Engineer: The target is a PRD domain-containing protein from Entomospira.

Target sequence: MEKTLLKIQELESTSQQSYQFICSVRDHIGYLLGGSQSEIFLMHLTMAHVRQERQDSIIPPIPTVIKAEIEKEANYTLAKNLCQEILGLSHVSWHENELDYLHAHLVVLLS

Starting minibinder: EEEEEEEEEEMEELLIRARRRGGSRQEVFEFVVAYAYEIDRAYLLAQEGGLSPEEREEFLKEARKAARKLLRRLQ

Folding the sequences together gives this model.
Amino acid sequence: MEKTLLKIQELESTSQQSYQFICSVRDHIGYLLGGSQSEIFLMHLTMAHVRQERQDSIIPPIPTVIKAEIEKEANYTLAKNLCQEILGLSHVSWHENELDYLHAHLVVLLS
Amino acid sequence: EEEEEEEEEEMEELLIRARRRGGSRQEVFEFVVAYAYEIDRAYLLAQEGGLSPEEREEFLKEARKAARKLLRRLQ
């Protein structure tokens, strides 16, 4: 975890606000963190936050067939609710295309 | 534009075939995670003060290319 936060802090694109947001996420969901999948999630979440800060929300929508698989997961509602809690830790506006990728990561973390 | 539609259709077909082969949900989600990683990596390579229209096109081309490579590995 601390190595992951150091990697995030050292990213050339990471703003201070993005780093502080990730620290808040760690504090909020620390019970899910501690593996390689959580490292990948936090790195992606950092980049997503940077995209919102720069208003460069060009991430393509997730393919519909993949979205359908995510929505079949028993923990999908939990992942969706947790996603909203995480996004609420920042004041940025989140592009809708970011959501399904985050749902997928959280479904994995909650498994 | 026509290339993008063909690539998107190919990607969807590869995902459907992976599913039909009895691929686990884990494999499908590993693709999503890896695809998102390639998008983020391509964005990092193109960044610095935002993306120009040309940089956005290159970013999308590289992300789609990486996704196709990942899907082929799942086959």

Analyst: All structures and binding outcomes here are computed, not measured.

Engineer: Binder Glu12 has no steady target contact, while Val33 rests against target Ile40. Does Glu12Leu+Val33Leu make the binder stick better?

Analyst: No, predicted binding worsens. This candidate has no reliable pose, so contacts cannot explain why.

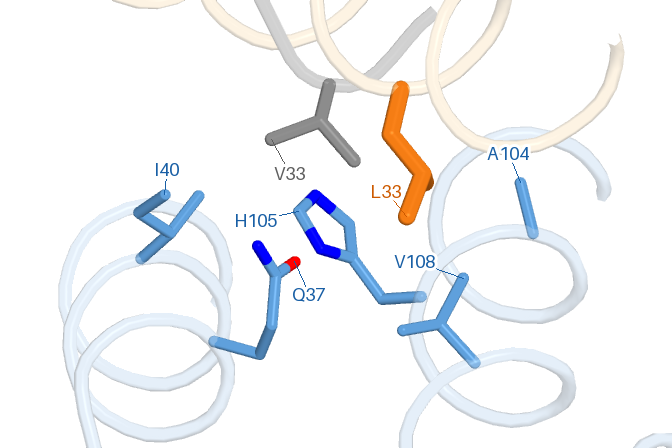
Val33Leu, with the old side chain gray and the new orange, near target Ile40, His105 and Val108 in blue. Here and below, any dashes link polar atoms that lie close in one sampled model; some don't hold up in repeat predictions, and the text doesn't count them.

Engineer: Binder Ile39 touches target Ile59, Pro60 and Tyr101. Does Glu12Leu+Ile39Leu gain affinity?

Analyst: No, predicted affinity falls sharply, with no dependable pose. Isoleucine's branching may suit that nonpolar patch, but either substitution could be responsible.

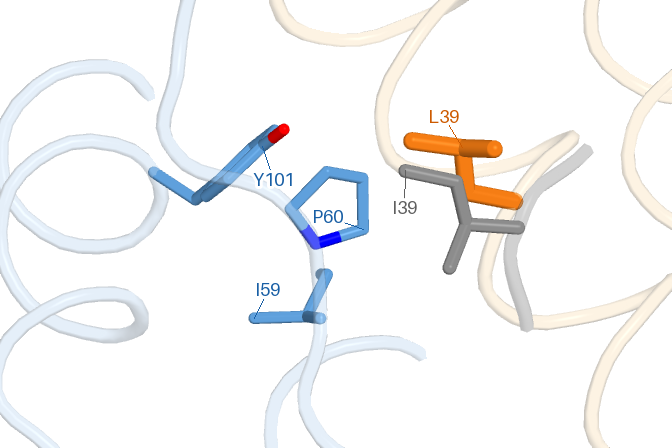
Ile39Leu beside target Ile59, Pro60 and Tyr101.

Engineer: Binder Arg19 salt-bridges target Glu69 near the like-charged Lys72, and binder Tyr35 meets target Tyr101. Is Arg19Ile+Tyr35His a weaker or stronger partner?

Analyst: Weaker, the predictions suggest. The pose is uncertain, but isoleucine cannot form that salt bridge, which may contribute.

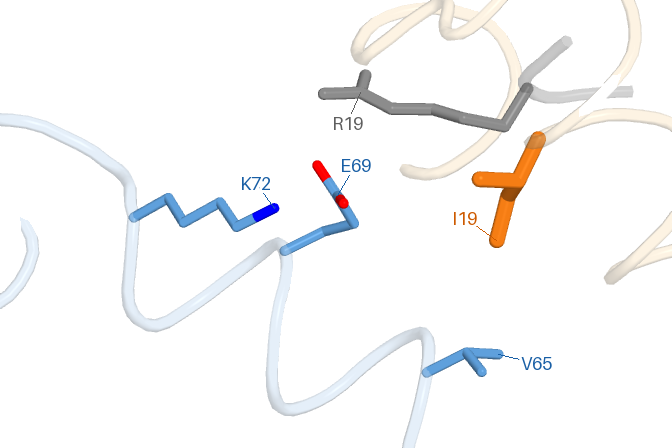
Arg19Ile near target Val65, Glu69 and Lys72.

Engineer: Binder Arg25 pairs with target Glu73, and binder Ala36 sits against target His44 and Tyr101. How is binding affected by Arg25His+Ala36Leu?

Analyst: Negatively, as modelled, and no clear pose emerges. A lost charge pair or crowding at position 36 is plausible.

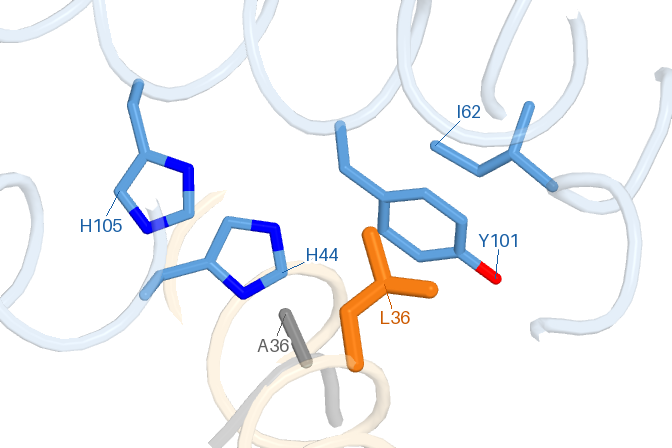
Ala36Leu overlaid on the earlier pose, with target His44 and Tyr101.

Engineer: Binder Leu15 touches target Val65 and Ile66, and Arg25 still pairs with target Glu73. Briefly: Leu15Val+Arg25Ile and binding?

Analyst: Predicted binding suffers, so the start remains the working design. Without a trustworthy pose, shorter reach and lost charge are only possible explanations.

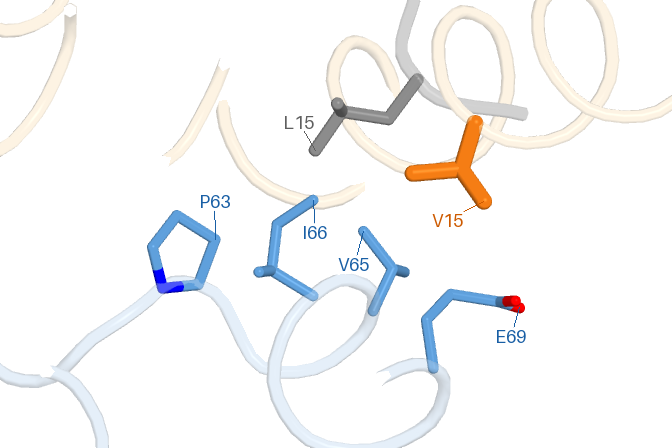
Leu15Val near target Val65 and Ile66.

Engineer: On binder helix 2, Val33 meets target Ile40 and Gln47 grazes target Ser13 and Arg54. Is the effect of Val33Leu+Gln47Leu positive, negative, or null?

Analyst: Positive for predicted affinity, and this becomes the working design. Leu33 reaches target His105 and Val108, while Leu47 settles against target Ser13 and Arg54. Closer packing probably helps. Val33Leu also appears in the first candidate, so its accompanying substitution matters.

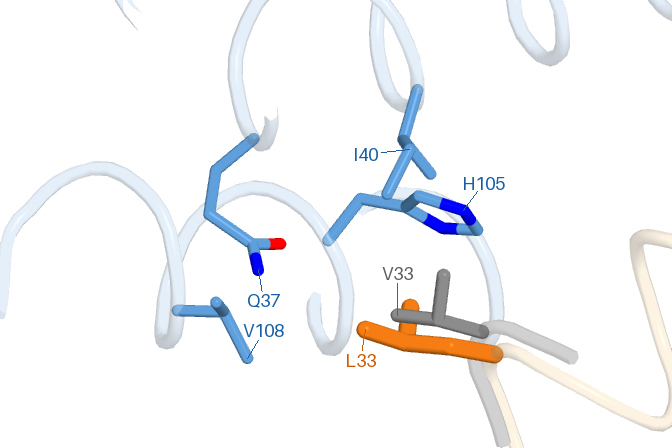
Val33Leu with target Ile40, His105 and Val108.

Engineer: On binder helix 1, Glu8 lacks a steady contact and Leu15 now touches target Ile66. Does Glu8Gln+Leu15Tyr tighten binding?

Analyst: Yes, predicted binding improves, and both carry forward. Gln8 hydrogen-bonds to the backbone of target Pro61 and lies against Pro61 and Pro63. Tyr15 covers target Val65, Ile66 and Glu69, hydrogen-bonding to the last. A ring with a polar tip seems suited to that mixed surface, though either substitution could drive the gain.

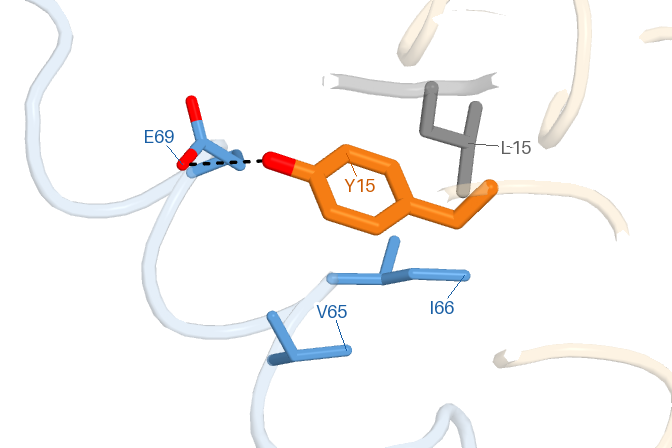
Leu15Tyr beside target Val65, Ile66 and Glu69.

Engineer: Binder Gln26 brushes target Glu73, and Tyr35 lightly touches target Pro60 and Tyr101. Does Gln26His+Tyr35Leu raise affinity?

Analyst: No, computed affinity drops. His26 finds no steady partner, and Leu35 contacts target Tyr101. Binder helix 1 loses packing against target Pro60 and Pro61, possibly explaining the decline.

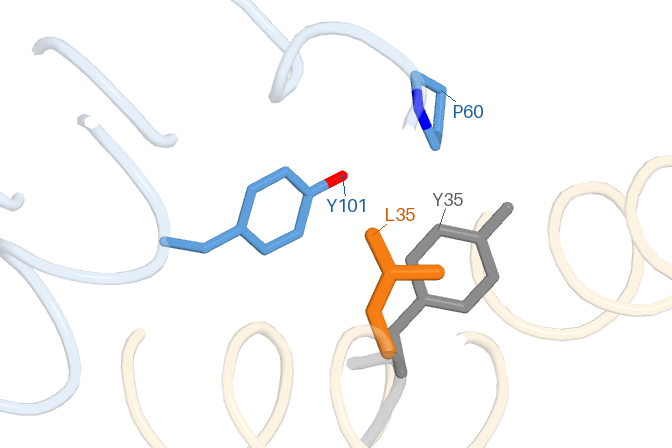
Tyr35Leu near target Pro60 and Tyr101.

Engineer: Binder Tyr37 has no steady contact, while Arg56 salt-bridges target Asp56 near the positive Arg54. Is Tyr37Gly+Arg56Tyr weaker or stronger?

Analyst: Much weaker, by prediction. Tyr56 rests on target Ile58, giving up the salt bridge. Gly37 makes no lasting contact, but glycine's flexibility may destabilize helix 2.

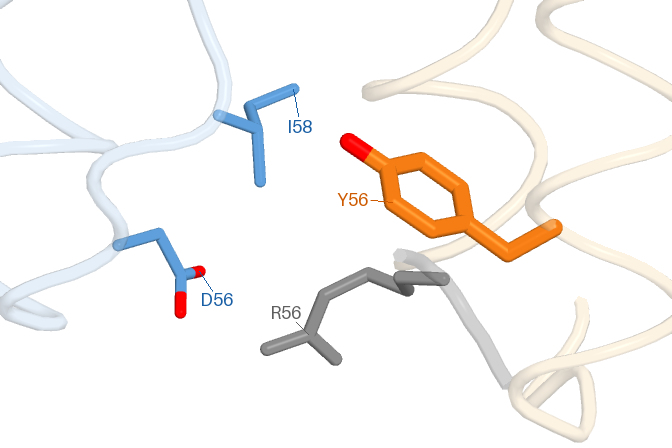
Arg56Tyr with target Asp56 and Ile58.

Engineer: Binder Glu12 now meets target Pro63 and Val65, and Leu60 on helix 3 touches target Ile58. How does Glu12Tyr+Leu60Glu affect binding?

Analyst: Very negatively in the predictions, leaving no credible pose. Charge beside a hydrophobic side chain could be costly, as could bulk at position 12.

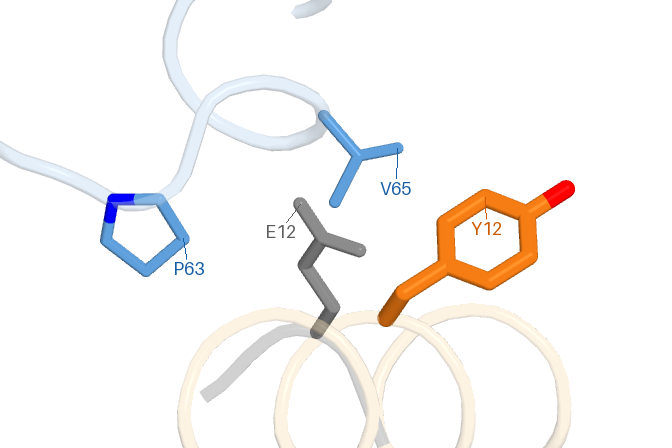
Glu12Tyr near target Pro63 and Val65.

Engineer: Binder Gln8 contacts target Pro61 and Pro63, with its backbone hydrogen bond to the former, and binder Gly49 has no steady partner. Briefly: Gln8Ile+Gly49Arg?

Analyst: It improves predicted binding and becomes the working design. Ile8 keeps both proline contacts without the hydrogen bond, suggesting nonpolar packing suffices. Arg49 makes no consistent contact, but could contribute through charge or helix stability.

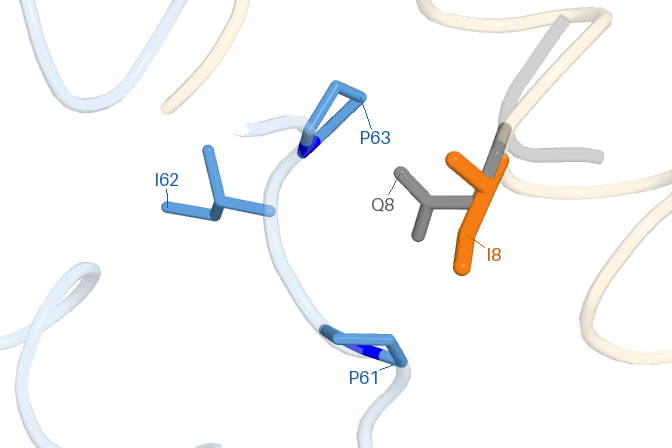
Gln8Ile beside target Pro61, Ile62 and Pro63.

Engineer: Binder Glu7 touches target Pro60, and Ala36 touches target Tyr101. Is the effect of Glu7Ile+Ala36Ile positive, negative, or null?

Analyst: Negative for computed affinity. Both contacts persist and Ile36 adds target Ile59, but the pose shifts and binder Tyr15 loses its hydrogen bond. Extra bulk may displace the binder.

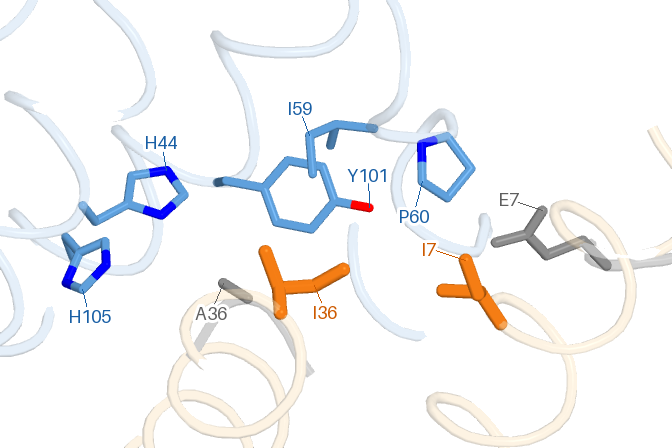
Glu7Ile+Ala36Ile with target Ile59, Pro60 and Tyr101.

Engineer: Binder Met11 and Glu12 both lean on target Pro63. Does Met11Gln+Glu12Leu make the binder stick better?

Analyst: No, predicted binding is far worse. Gln11 disengages, while Leu12 touches target Pro63 and Ile66. Helix 1 gains contacts around target Val65 but releases Pro60 and Pro61, apparently a poor trade.

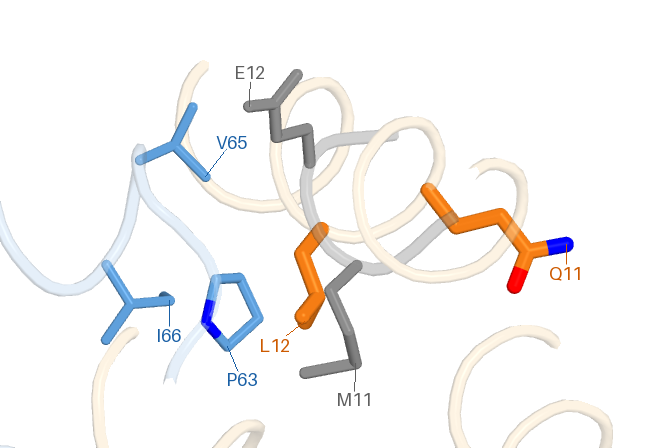
Met11Gln+Glu12Leu near target Pro63, Val65 and Ile66, with the old binder overlaid on the new pose.

Engineer: Binder Met11 meets target Pro63, and Ile39 meets target Ile59 and Pro60. Does Met11Gln+Ile39Leu gain affinity?

Analyst: No, modelled affinity declines. Gln11 retains target Pro63, but Leu39 holds only target Pro60. Leucine's different shape may fit less well.

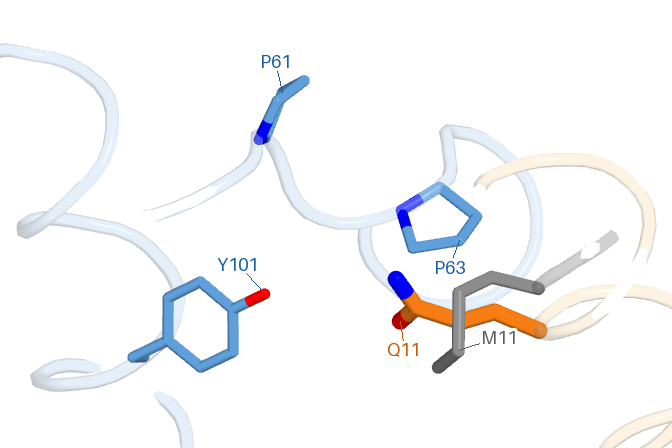
Met11Gln near target Pro61, Pro63 and Tyr101.

Engineer: With binder Met11 on target Pro63 and Ala36 on target Tyr101, is Met11Gln+Ala36Ile a weaker or stronger partner?

Analyst: Weaker, as computed. Both contacts remain and Ile36 adds target His44, yet binder Tyr35 leaves target Pro60. Again, bulk at 36 may disturb nearby packing.

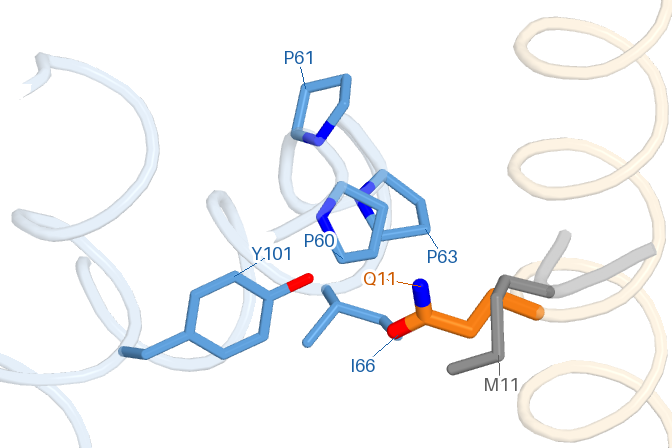
Met11Gln with target Pro60, Pro63 and Tyr101.

Engineer: Binder Glu30 has no steady contact, unlike Met11 on target Pro63. How is binding affected by Met11Gln+Glu30Ala?

Analyst: It isn't, really, in the predictions, so the working design stays. Gln11 keeps that contact and Ala30 gains none, while binder Arg19 loses its salt bridge and other packing appears. Met11Gln may be tolerable, which casts suspicion on its earlier companions.

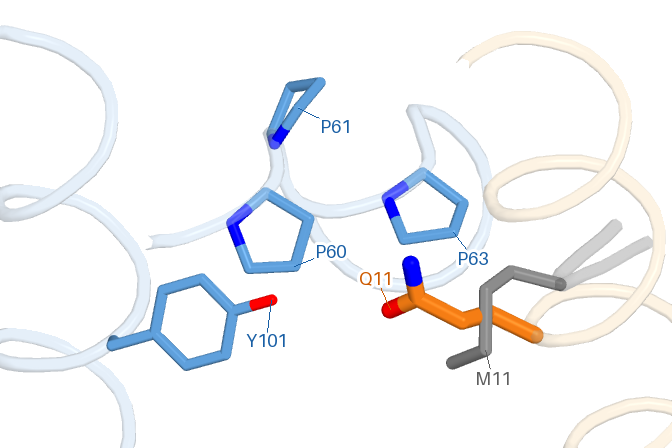
Met11Gln beside target Pro60, Pro61 and Pro63.

Engineer: Binder Arg19 pairs with target Glu69, and Ala36 touches target Tyr101. Briefly: Arg19Leu+Ala36Ile and binding?

Analyst: It impairs predicted binding. Leu19 loses contact, while Ile36 touches target His44, Ile59 and Tyr101. Binder Tyr35 again leaves target Pro60, so crowding may compound the missing salt bridge.

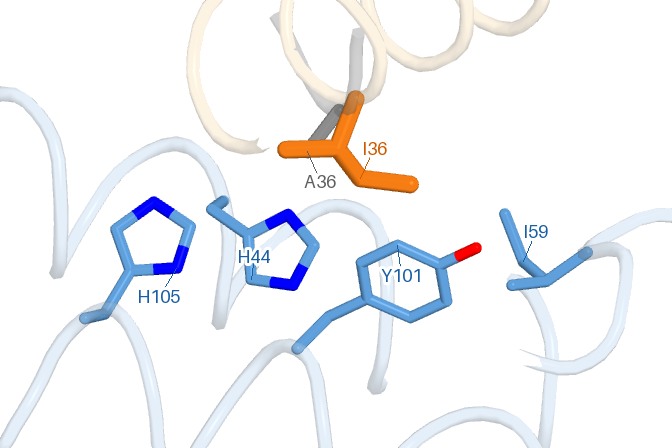
Ala36Ile among target His44, Ile59 and Tyr101.

Engineer: Binder Glu4 touches target Pro61, and Ile8 spans target Pro61 and Pro63. Is the effect of Glu4Arg+Ile8Arg positive, negative, or null?

Analyst: Negative for expected affinity. Arg4 only skims target Ser57 through Pro61, and Arg8 retains just target Pro63. Long, charged side chains probably suit these proline rings poorly.

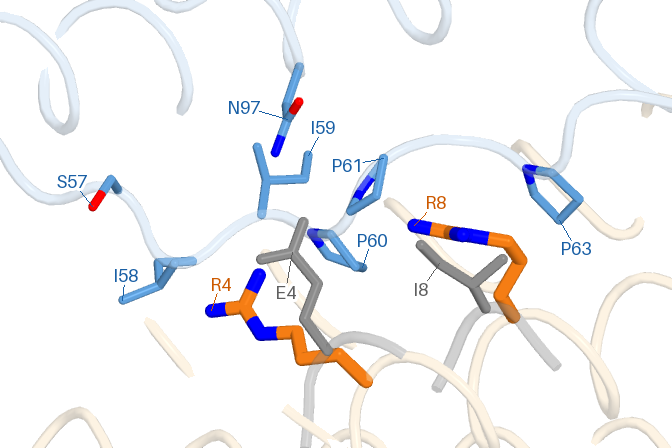
Glu4Arg+Ile8Arg near target Ser57 through Pro61 and Pro63.

Engineer: Which design comes out best overall?

Analyst: The one carrying Glu8Ile+Leu15Tyr+Val33Leu+Gln47Leu+Gly49Arg. It is predicted to bind far better than the start, with a confidently modelled interface.

Its sequence: EEEEEEEIEEMEELYIRARRRGGSRQEVFEFVLAYAYEIDRAYLLALERGLSPEEREEFLKEARKAARKLLRRLQ

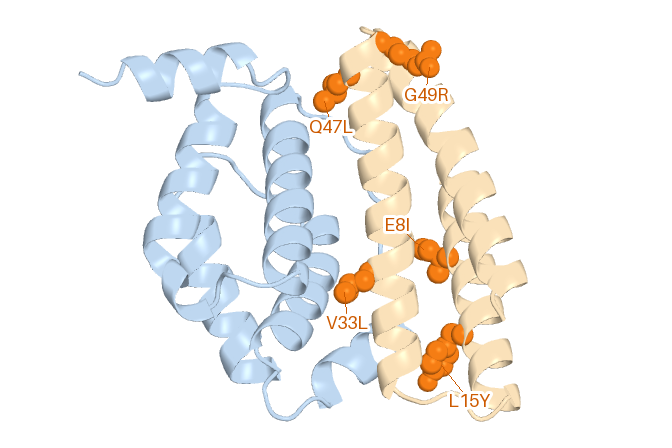
The final complex, target pale blue and binder pale orange, with side chains that differ from the start as orange spheres.

Engineer: What does this target want from a binder?

Analyst: The predictions favor nonpolar packing supported by polar anchors, though paired substitutions leave individual contributions uncertain. On binder helix 1, that means isoleucine at 8 against target Pro61 and Pro63, and tyrosine at 15 reaching target Glu69. On helix 2, they favor leucines at 33 and 47, a small alanine at 36 and isoleucine at 39. Binder arginines at 19, 25 and 56 complement target Glu69, Glu73 and Asp56.

Binder Phe29 covers target Ile70, Val107 and Val108, binder Asp40 engages target His44 and Arg51, and binder Tyr43 hydrogen-bonds to target Asp56, although no candidate varies them.

The predictions disfavor candidates that enlarge position 36, put leucine or tyrosine at 12, remove those arginines, introduce glycine within helix 2, or replace nonpolar side chains at 8 or 60 with charged ones.